Shaping a minibinder for a TetR family regulator

The starting design is a helical minibinder of 75 residues, modelled against a TetR family transcriptional regulator from Actinomycetes. All structures and binding outcomes here are computational estimates, and none has been measured.

Target: MRETSEDAPAASRAPDRARYSNGERRREQIIEAAVEIFAEQGYTATSLRAIAERAGTSHVSLKHHFGTKEAIFQRVLEHRFALDRVARQQSIPGAGILEIAGMMMRRNMESPELLQLDATLTAEAIAPEHPAHDYILRTQEDFVAEVAPTLAHEQKAGRIRAELDPTVVARQLNGLIQGIQVQWLYNRKLDMELHVRTFLELLRP

Starting design: SEEEKEHKKVYEKFLKDFKELLKEEPPSPYQAKDYYLIFKSNIEFYGRVQNVDPDLTKKYKKKLKKIYKDYLKKQ

Co-folded model of the target and the binder:
């Protein structure tokens, strides 16, 4: 494999096309850097200059592409919303609650910066005026709305104790997952799947 | 076997859905990476849950990766 050198001739070198392509790459670098910085410091403490430094670009270039910190943050949230939507639209044949929870844990470990972003924003966005407040609230309520019917089905099938309130258990599970994910961010050796699986096994009759 | 035919059908659906996602709302390379990881996880997870032949699962993970790499080349 050969590394492409700066001296390699290119068939298409039109200035407008080069600027457009570089601008697209720059915008992506800024969004990636913003995810990292927002995950580390939250929205409120982050400055445009900090994002520009992380992205390896100038403050002027960043303002040209996005204008404001809020515009960058909205793009970060739009990406997170799109990921959640795509994940929800999938059906996995034969998966019960243990399997779904395990898949979610394994997927989250592959994207630690997104998990850290979620954890940081969950704490920061308690204030109703925070731009992620509705996103965080919606994420939590969507989890409960999706999981509670699955638990109720398992109860009717005799795989989970009938006396449990499936909405209450779904909320407890969400709290456990959020809590164990924060612990995992401090200690990446923790087996998040084990902890969630063990909790779900306590629900058997 | 009929069970193996069903497993292939599920994996083919995952590949189809990923292709449609890349076409319908063409993601940036950054977004496409995250979408690829979701579908990779789905294939791995289904393979575990249904105890699918590991070679079949590996085959379809390679097919998924090729679709993803081909998409990146177009960008």
């Amino acid at each position: 494999m050969r590394e492409t050198s700066e001296d390699a001739p290119a068939a298409s070198r039109a200035p407008d096309r080069a600027r457009y392509s570089n601008g697209e790459r720059r915008r992506e670098q800024i969004i990636e850097a913003a995810v990292e910085i927002f995950a580390e410091q939250g929205y409120t403490a982050t400055s445009l200059r900090a994002i520009a430094e992380r992205a390896g670009t100038s403050h002027v270039s960043l303002k040209h592409h996005f204008g404001t910190k809020e515009a960058i943050f909205q793009r970060v949230l739009e990406h997170r919303f799109a990921l959640d939507r795509v994940a929800r639209q999938q059906s996995i044949p034969g998966a019960g609650i243990l399997e779904i929870a395990g898949m979610m844990m394994r997927r989250n470990m592959e994207s630690p910066e997104l998990l850290q972003l979620d954890a940081t924003l969950t704490a920061e966005a308690i204030a109703p005026e925070h731009p992620a407040h509705d996103y965080i609230l919606r994420t939590q309520e969507d989890f409960v709305a999706e999981v509670a019917p699955t638990l109720a089905h398992e109860q009717k099938a005799g795989r989970i104790r009938a006396e449990l309130d499936p909405t209450v258990v779904a909320r407890q599970l969400n709290g456990l997952i959020q809590g164990i994910q924060v612990q995992w961010l401090y200690n990446r050796k923790l087996d998040m799947e084990l902890h969630v699986r063990t909790f779900l096994e306590l629900l058997r009759p | 076997s009929e069970e193996e035919k069903e497993h292939k059908k599920v994996y083919e659906k995952f590949l189809k859905d990923f292709k449609e996602l890349l076409k319908e709302e063409p993601p940036s390379p950054y977004q496409a990476k995250d979408y690829y990881l979701i579908f990779k996880s789905n294939i791995e997870f289904y393979g575990r849950v249904q105890n699918v032949d590991p070679d079949l699962t590996k085959k379809y993970k390679k097919k998924l990766k090729k679709i993803y790499k081909d998409y990146l080349k177009k960008q």

The binder's second helix makes most of the contacts. At one end, its Tyr30 lies against target Glu32, Val35 and His79. In the middle, its Tyr35 and Ile38 cover the surface around target Leu83 and Val86. Farther along, its Phe45 and Tyr46 meet the target loop carrying Ile92. Each new design makes replacements in the binder and is compared with the baseline, the best design so far.

What does E44M do? Predicted affinity is about the same, and the baseline stays. Methionine removes a negative charge near target Glu110 but finds no lasting contact, suggesting that this repulsion costs little.

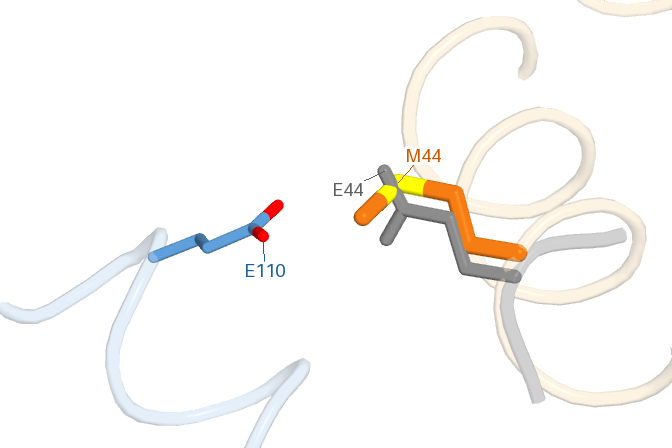
E44M beside target Glu110, with the old side chain gray, the new one orange and target residues blue. These views use one predicted model apiece and draw its polar contacts as dashes; only those that persist from model to model count as bonds in the text.

How does F39Q/Q50R fare? It ranks worse and is set aside. Binder Gln39 adds a hydrogen bond to target Gln90, and binder Arg50 forms a salt bridge with target Glu99. However, the binder loses some packing on the target's Ile92 and Pro93, which the new polar contacts may not repay.

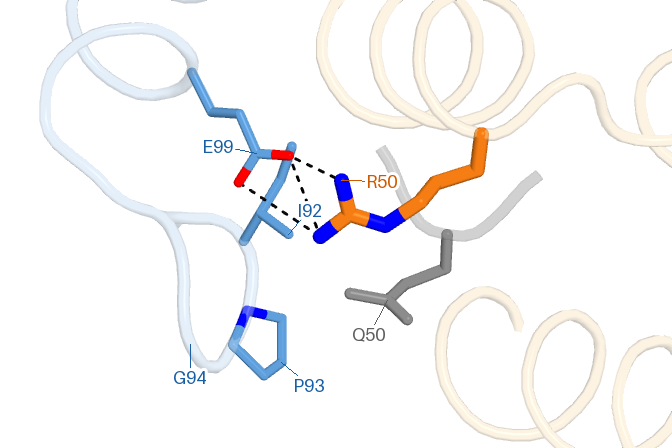
Q50R with target Ile92, Pro93, Gly94 and Glu99.

What happens with F45A? Predicted affinity rises, and this becomes the baseline. The phenylalanine touched target Ile92, Ala95, Glu99 and Met103, while alanine touches only Met103. The binder shifts, bringing its Leu37 against target Glu110 and its Lys40 into a salt bridge with that residue. The bulky ring may have kept the helix from settling into this position.

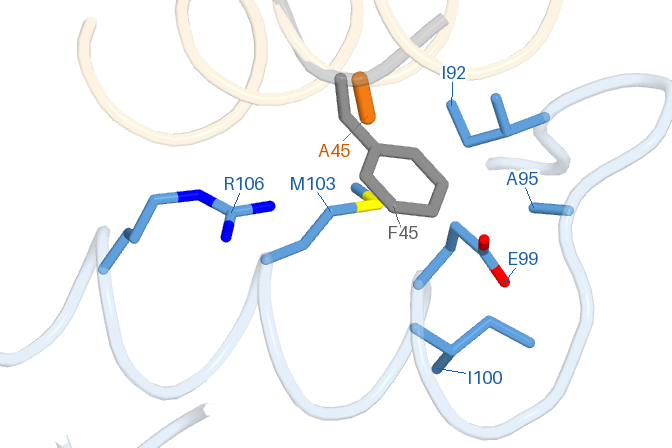
F45A among target Ile92, Ala95, Glu99 and Met103.

Where does S41T/N42Y/A45M/Y46R rank? It ranks far worse, so the baseline holds. Binder Thr41, Tyr42 and Met45 all press on target Met103, and binder Arg46 trades the tyrosine's loop packing for a hydrogen bond to the backbone of target Pro93. The pose moves, and binder Val49 leaves target Gly94 and Ala95. Crowding is plausible, though no one replacement can be blamed.

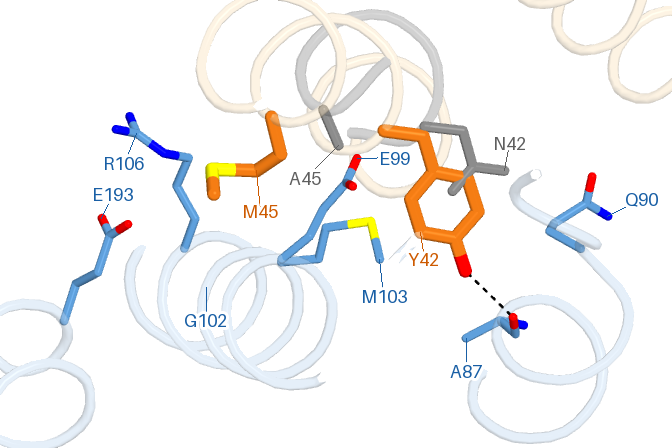
N42Y and A45M near target Ala87, Gln90, Met103 and Arg106.

What is the effect of E25D? The ranking hardly moves, and the replacement is not kept. The glutamate only grazes target Arg85 in this baseline, and the shorter aspartate has no steady partner, so little is at stake.

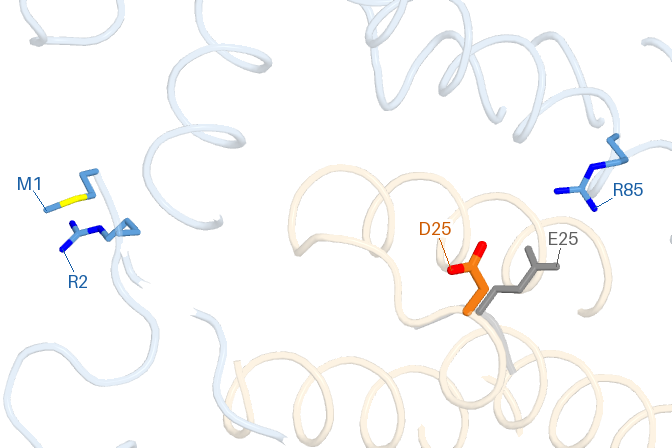
E25D near target Arg85.

How does F14L/D17V/L21I/F39W compare? It is expected to be a weaker binder and is dropped. Binder Trp39 reaches target Val86 as well as Gln90, but positions 14 and 21 leave target Ile92 and Val86 for Gln90 and Gln89. Binder Ile38 also loses Val86. Trading nonpolar partners for polar ones may weaken the packing.

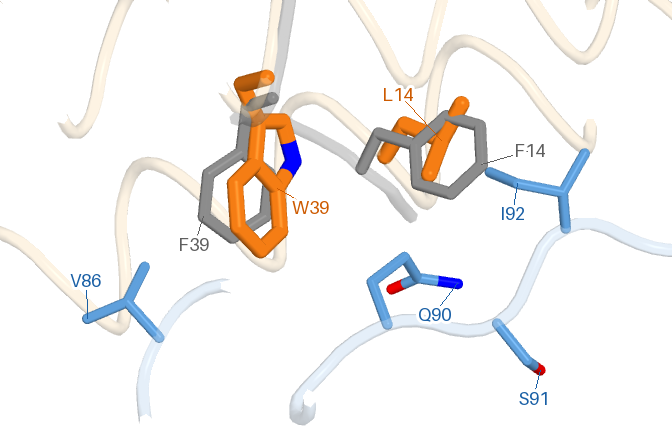
F39W and F14L with target Val86, Gln90 and Ile92.

What comes of Q31M? Predicted affinity is essentially unchanged, as is the baseline. Methionine extends the glutamine's contact with target His79 to Ala82 and Leu83, while binder Asp34 loses its hydrogen bond to His79. Gains and losses may cancel.

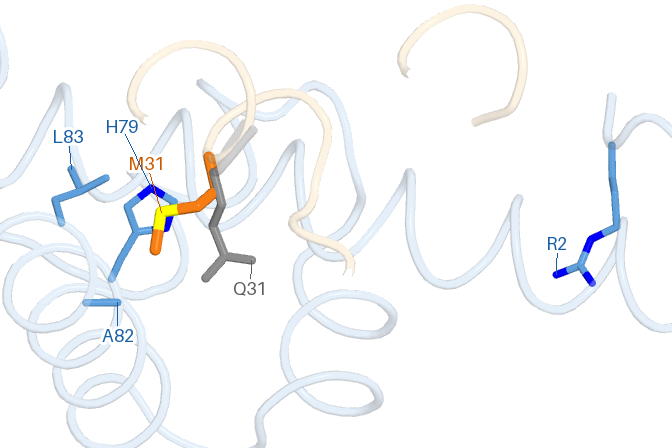
Q31M with target His79, Ala82 and Leu83.

What does P29Y/D34I/Y46F/K74V do? It is predicted to bind far worse and is discarded. In the baseline, binder Pro29 rests on target Glu28, Asp34 hydrogen-bonds to target His79, and Tyr46 covers the target loop. The new design cannot be placed reliably, so its contacts offer no explanation.

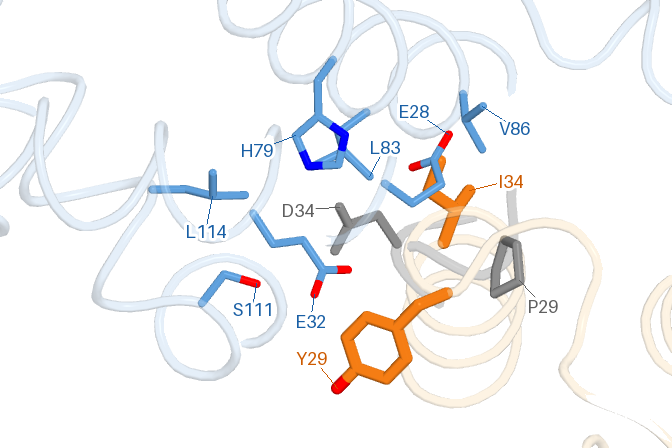
D34I and P29Y with target Glu28, His79 and Leu83.

How does E25K/P27T fare? It ranks about level with the baseline, which remains. Neither new side chain holds on to the target, and the old ones made little or no contact. Even reversing the charge near target Arg85 appears to matter little in this pose.

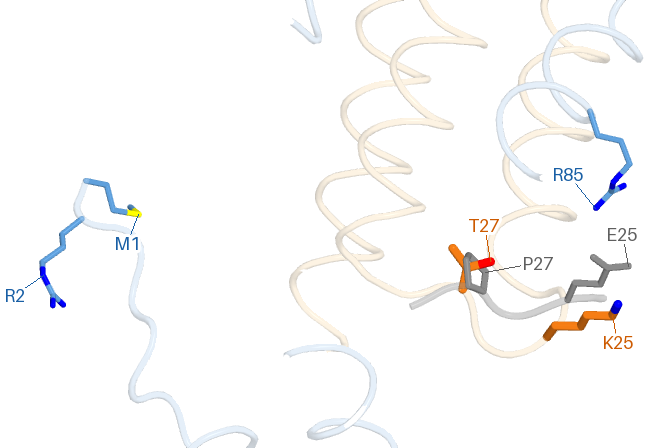
E25K and P27T near target Arg85.

What happens with F39Y/K40R? This design is expected to be a stronger binder and becomes the baseline. Binder Tyr39 keeps a ring against target Gln90 and adds a hydrogen bond, while binder Arg40 preserves the salt bridge to target Glu110. Binder Ile38 and Ser41 gain packing on target Gln90 and Met103. Glutamine at 39 also bonded to Gln90, so pairing the bond with a ring may be what helps, though Arg40 could contribute too.

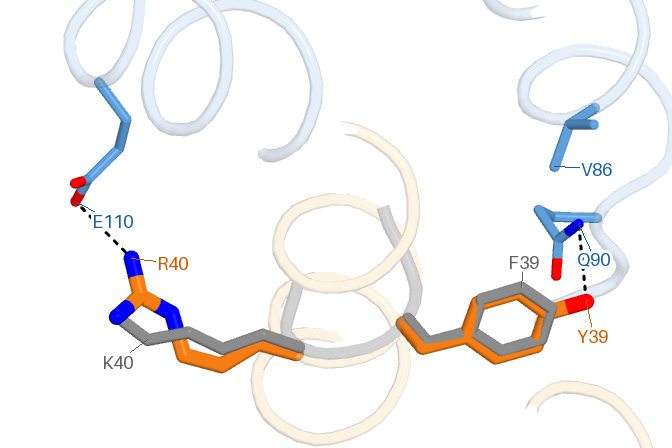
F39Y and K40R with target Val86, Gln90 and Glu110.

Where does P26K/Y30W/Q31L/D34E rank? Predicted affinity is higher, and all four replacements carry forward. The larger ring of binder Trp30 spans target Val35, His79 and Leu114, and binder Leu31 adds target Leu83 to its His79 contact. Binder Glu34, longer than aspartate, stays on Leu83 and hydrogen-bonds to target Ser111. Position 26 has no steady contact before or after. Fuller coverage of this largely nonpolar patch probably helps, but the credit cannot be divided.

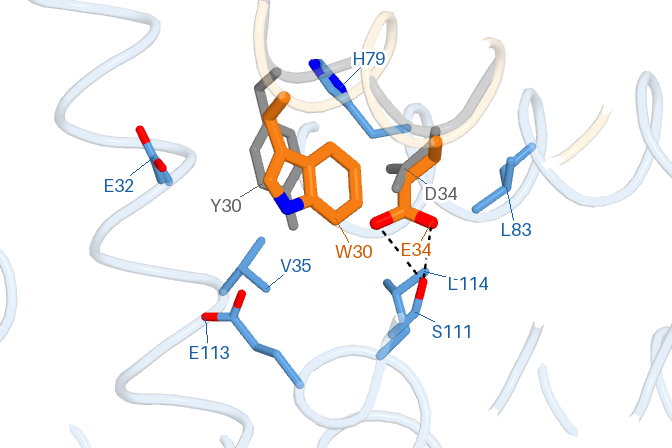
Y30W and D34E with target Val35, His79, Leu83, Ser111 and Leu114.

What is the effect of F14W/E25F/E34S/R40M? Predicted affinity falls, and the baseline stands. Binder Trp14 stays on target Ile92, but Ser34 loses the bond to target Ser111 and Met40 cannot form the salt bridge with target Glu110. Binder Phe25 gives up a salt bridge to target Arg85 that is present in this baseline. Since earlier replacements at 25 were tolerated, the losses at 34 and 40 seem likelier causes.

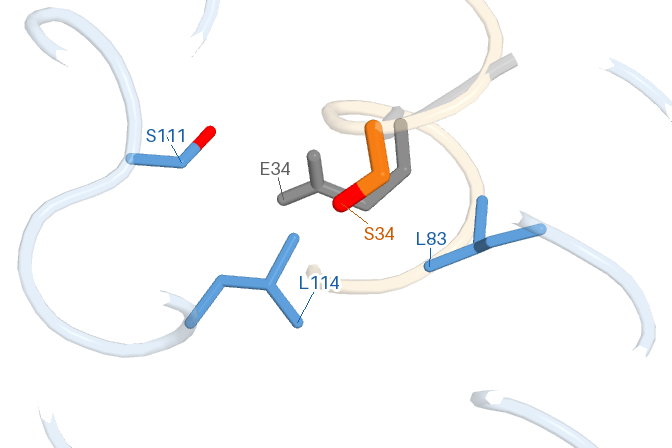
E34S with target Leu83, Ser111 and Leu114.

How does K16R/Y35F/L37K/N42T compare? It is predicted to bind better and takes over as the baseline. Binder Lys37 exchanges leucine's packing for hydrogen bonds to target Ser111 and the backbone of Glu110. Binder Phe35 touches target Ala82 as well as Leu83 and Val86, a nonpolar surface suited to a plain ring. Binder Thr42 retains the bond to target Gln90, and Arg16 has no steady contact. The changes at 35 and 37 are plausible contributors, though neither is tested alone.

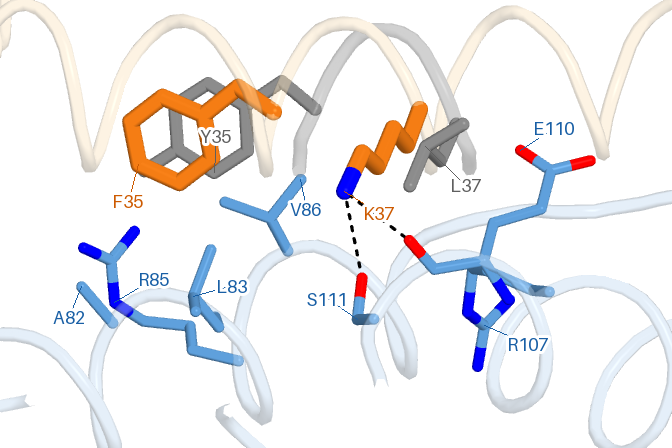
Y35F and L37K with target Ala82, Leu83, Val86, Glu110 and Ser111.

What comes of E34W/K37A/Y39S/T42H? Predicted affinity is much lower, and the design is not kept. Binder Trp34 and His42 touch more of the target than their predecessors. Yet positions 34 and 37 lose their hydrogen bonds at target Ser111 and Glu110, and binder Ser39 no longer holds target Gln90. Extra bulk seems a poor substitute for these specific interactions.

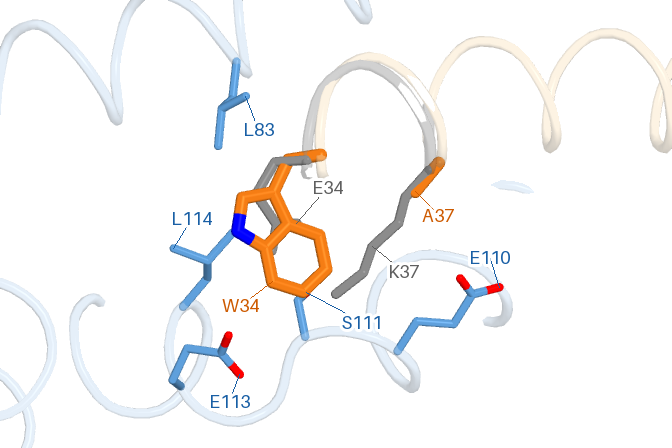
E34W and K37A with target Leu83, Glu110, Ser111 and Leu114.

What does L21H/Y46F do? It ranks worse, leaving the baseline in place. Binder His21 still touches target Val86, and binder Phe46 still covers target Ile92 and Pro93, so the contacts do not explain the result. Polar histidine may suit valine less well than leucine does, or the tyrosine hydroxyl may matter.

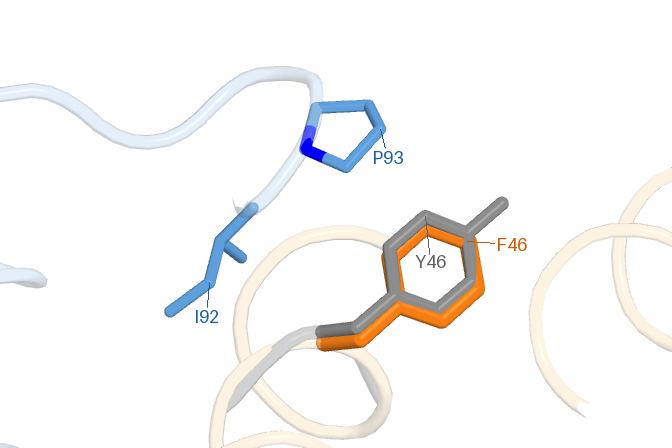
Y46F against target Ile92 and Pro93.

The best design overall combines F45A, F39Y/K40R, P26K/Y30W/Q31L/D34E and K16R/Y35F/L37K/N42T. It is predicted to bind far better than the starting design, and its interface is modelled with confidence.

Final design: SEEEKEHKKVYEKFLRDFKELLKEEKPSPWLAKEFYKIYRSTIEAYGRVQNVDPDLTKKYKKKLKKIYKDYLKKQ

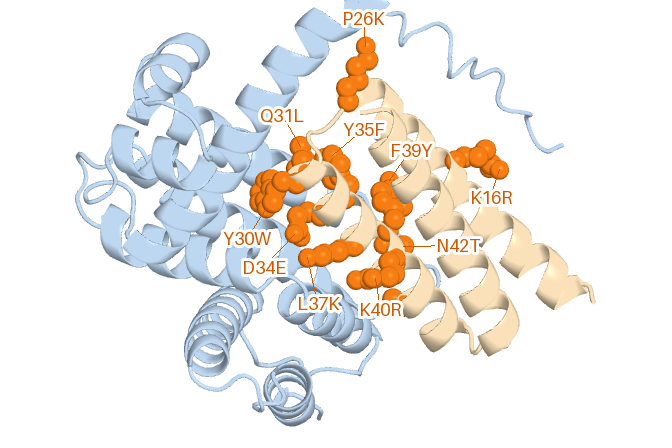
The final complex, with the target pale blue, the binder pale orange and side chains that differ from the start as orange spheres.

Against this target, the predictions favor a helix that combines nonpolar packing with well-placed polar groups. Binder Trp30, Leu31, Phe35 and Ile38 cover the surface formed by target Val35, His79, Leu83, Val86 and Leu114, supported by binder Leu21. Long polar side chains, binder Glu34, Lys37 and Arg40, engage target Ser111 and Glu110. Binder Tyr39 and Thr42 both pack against and hydrogen-bond to target Gln90, while binder Tyr46 and Val49 cover the target's Ile92 loop. A small residue at binder position 45, facing target Met103, is the only gain traced to a single replacement. The other preferences are inferred from groups.

The predictions disfavor bulk at position 45, removing the polar groups at 34, 37, 39 and 40, and giving up loop packing for new polar contacts. Touching more target residues does not by itself improve predicted binding.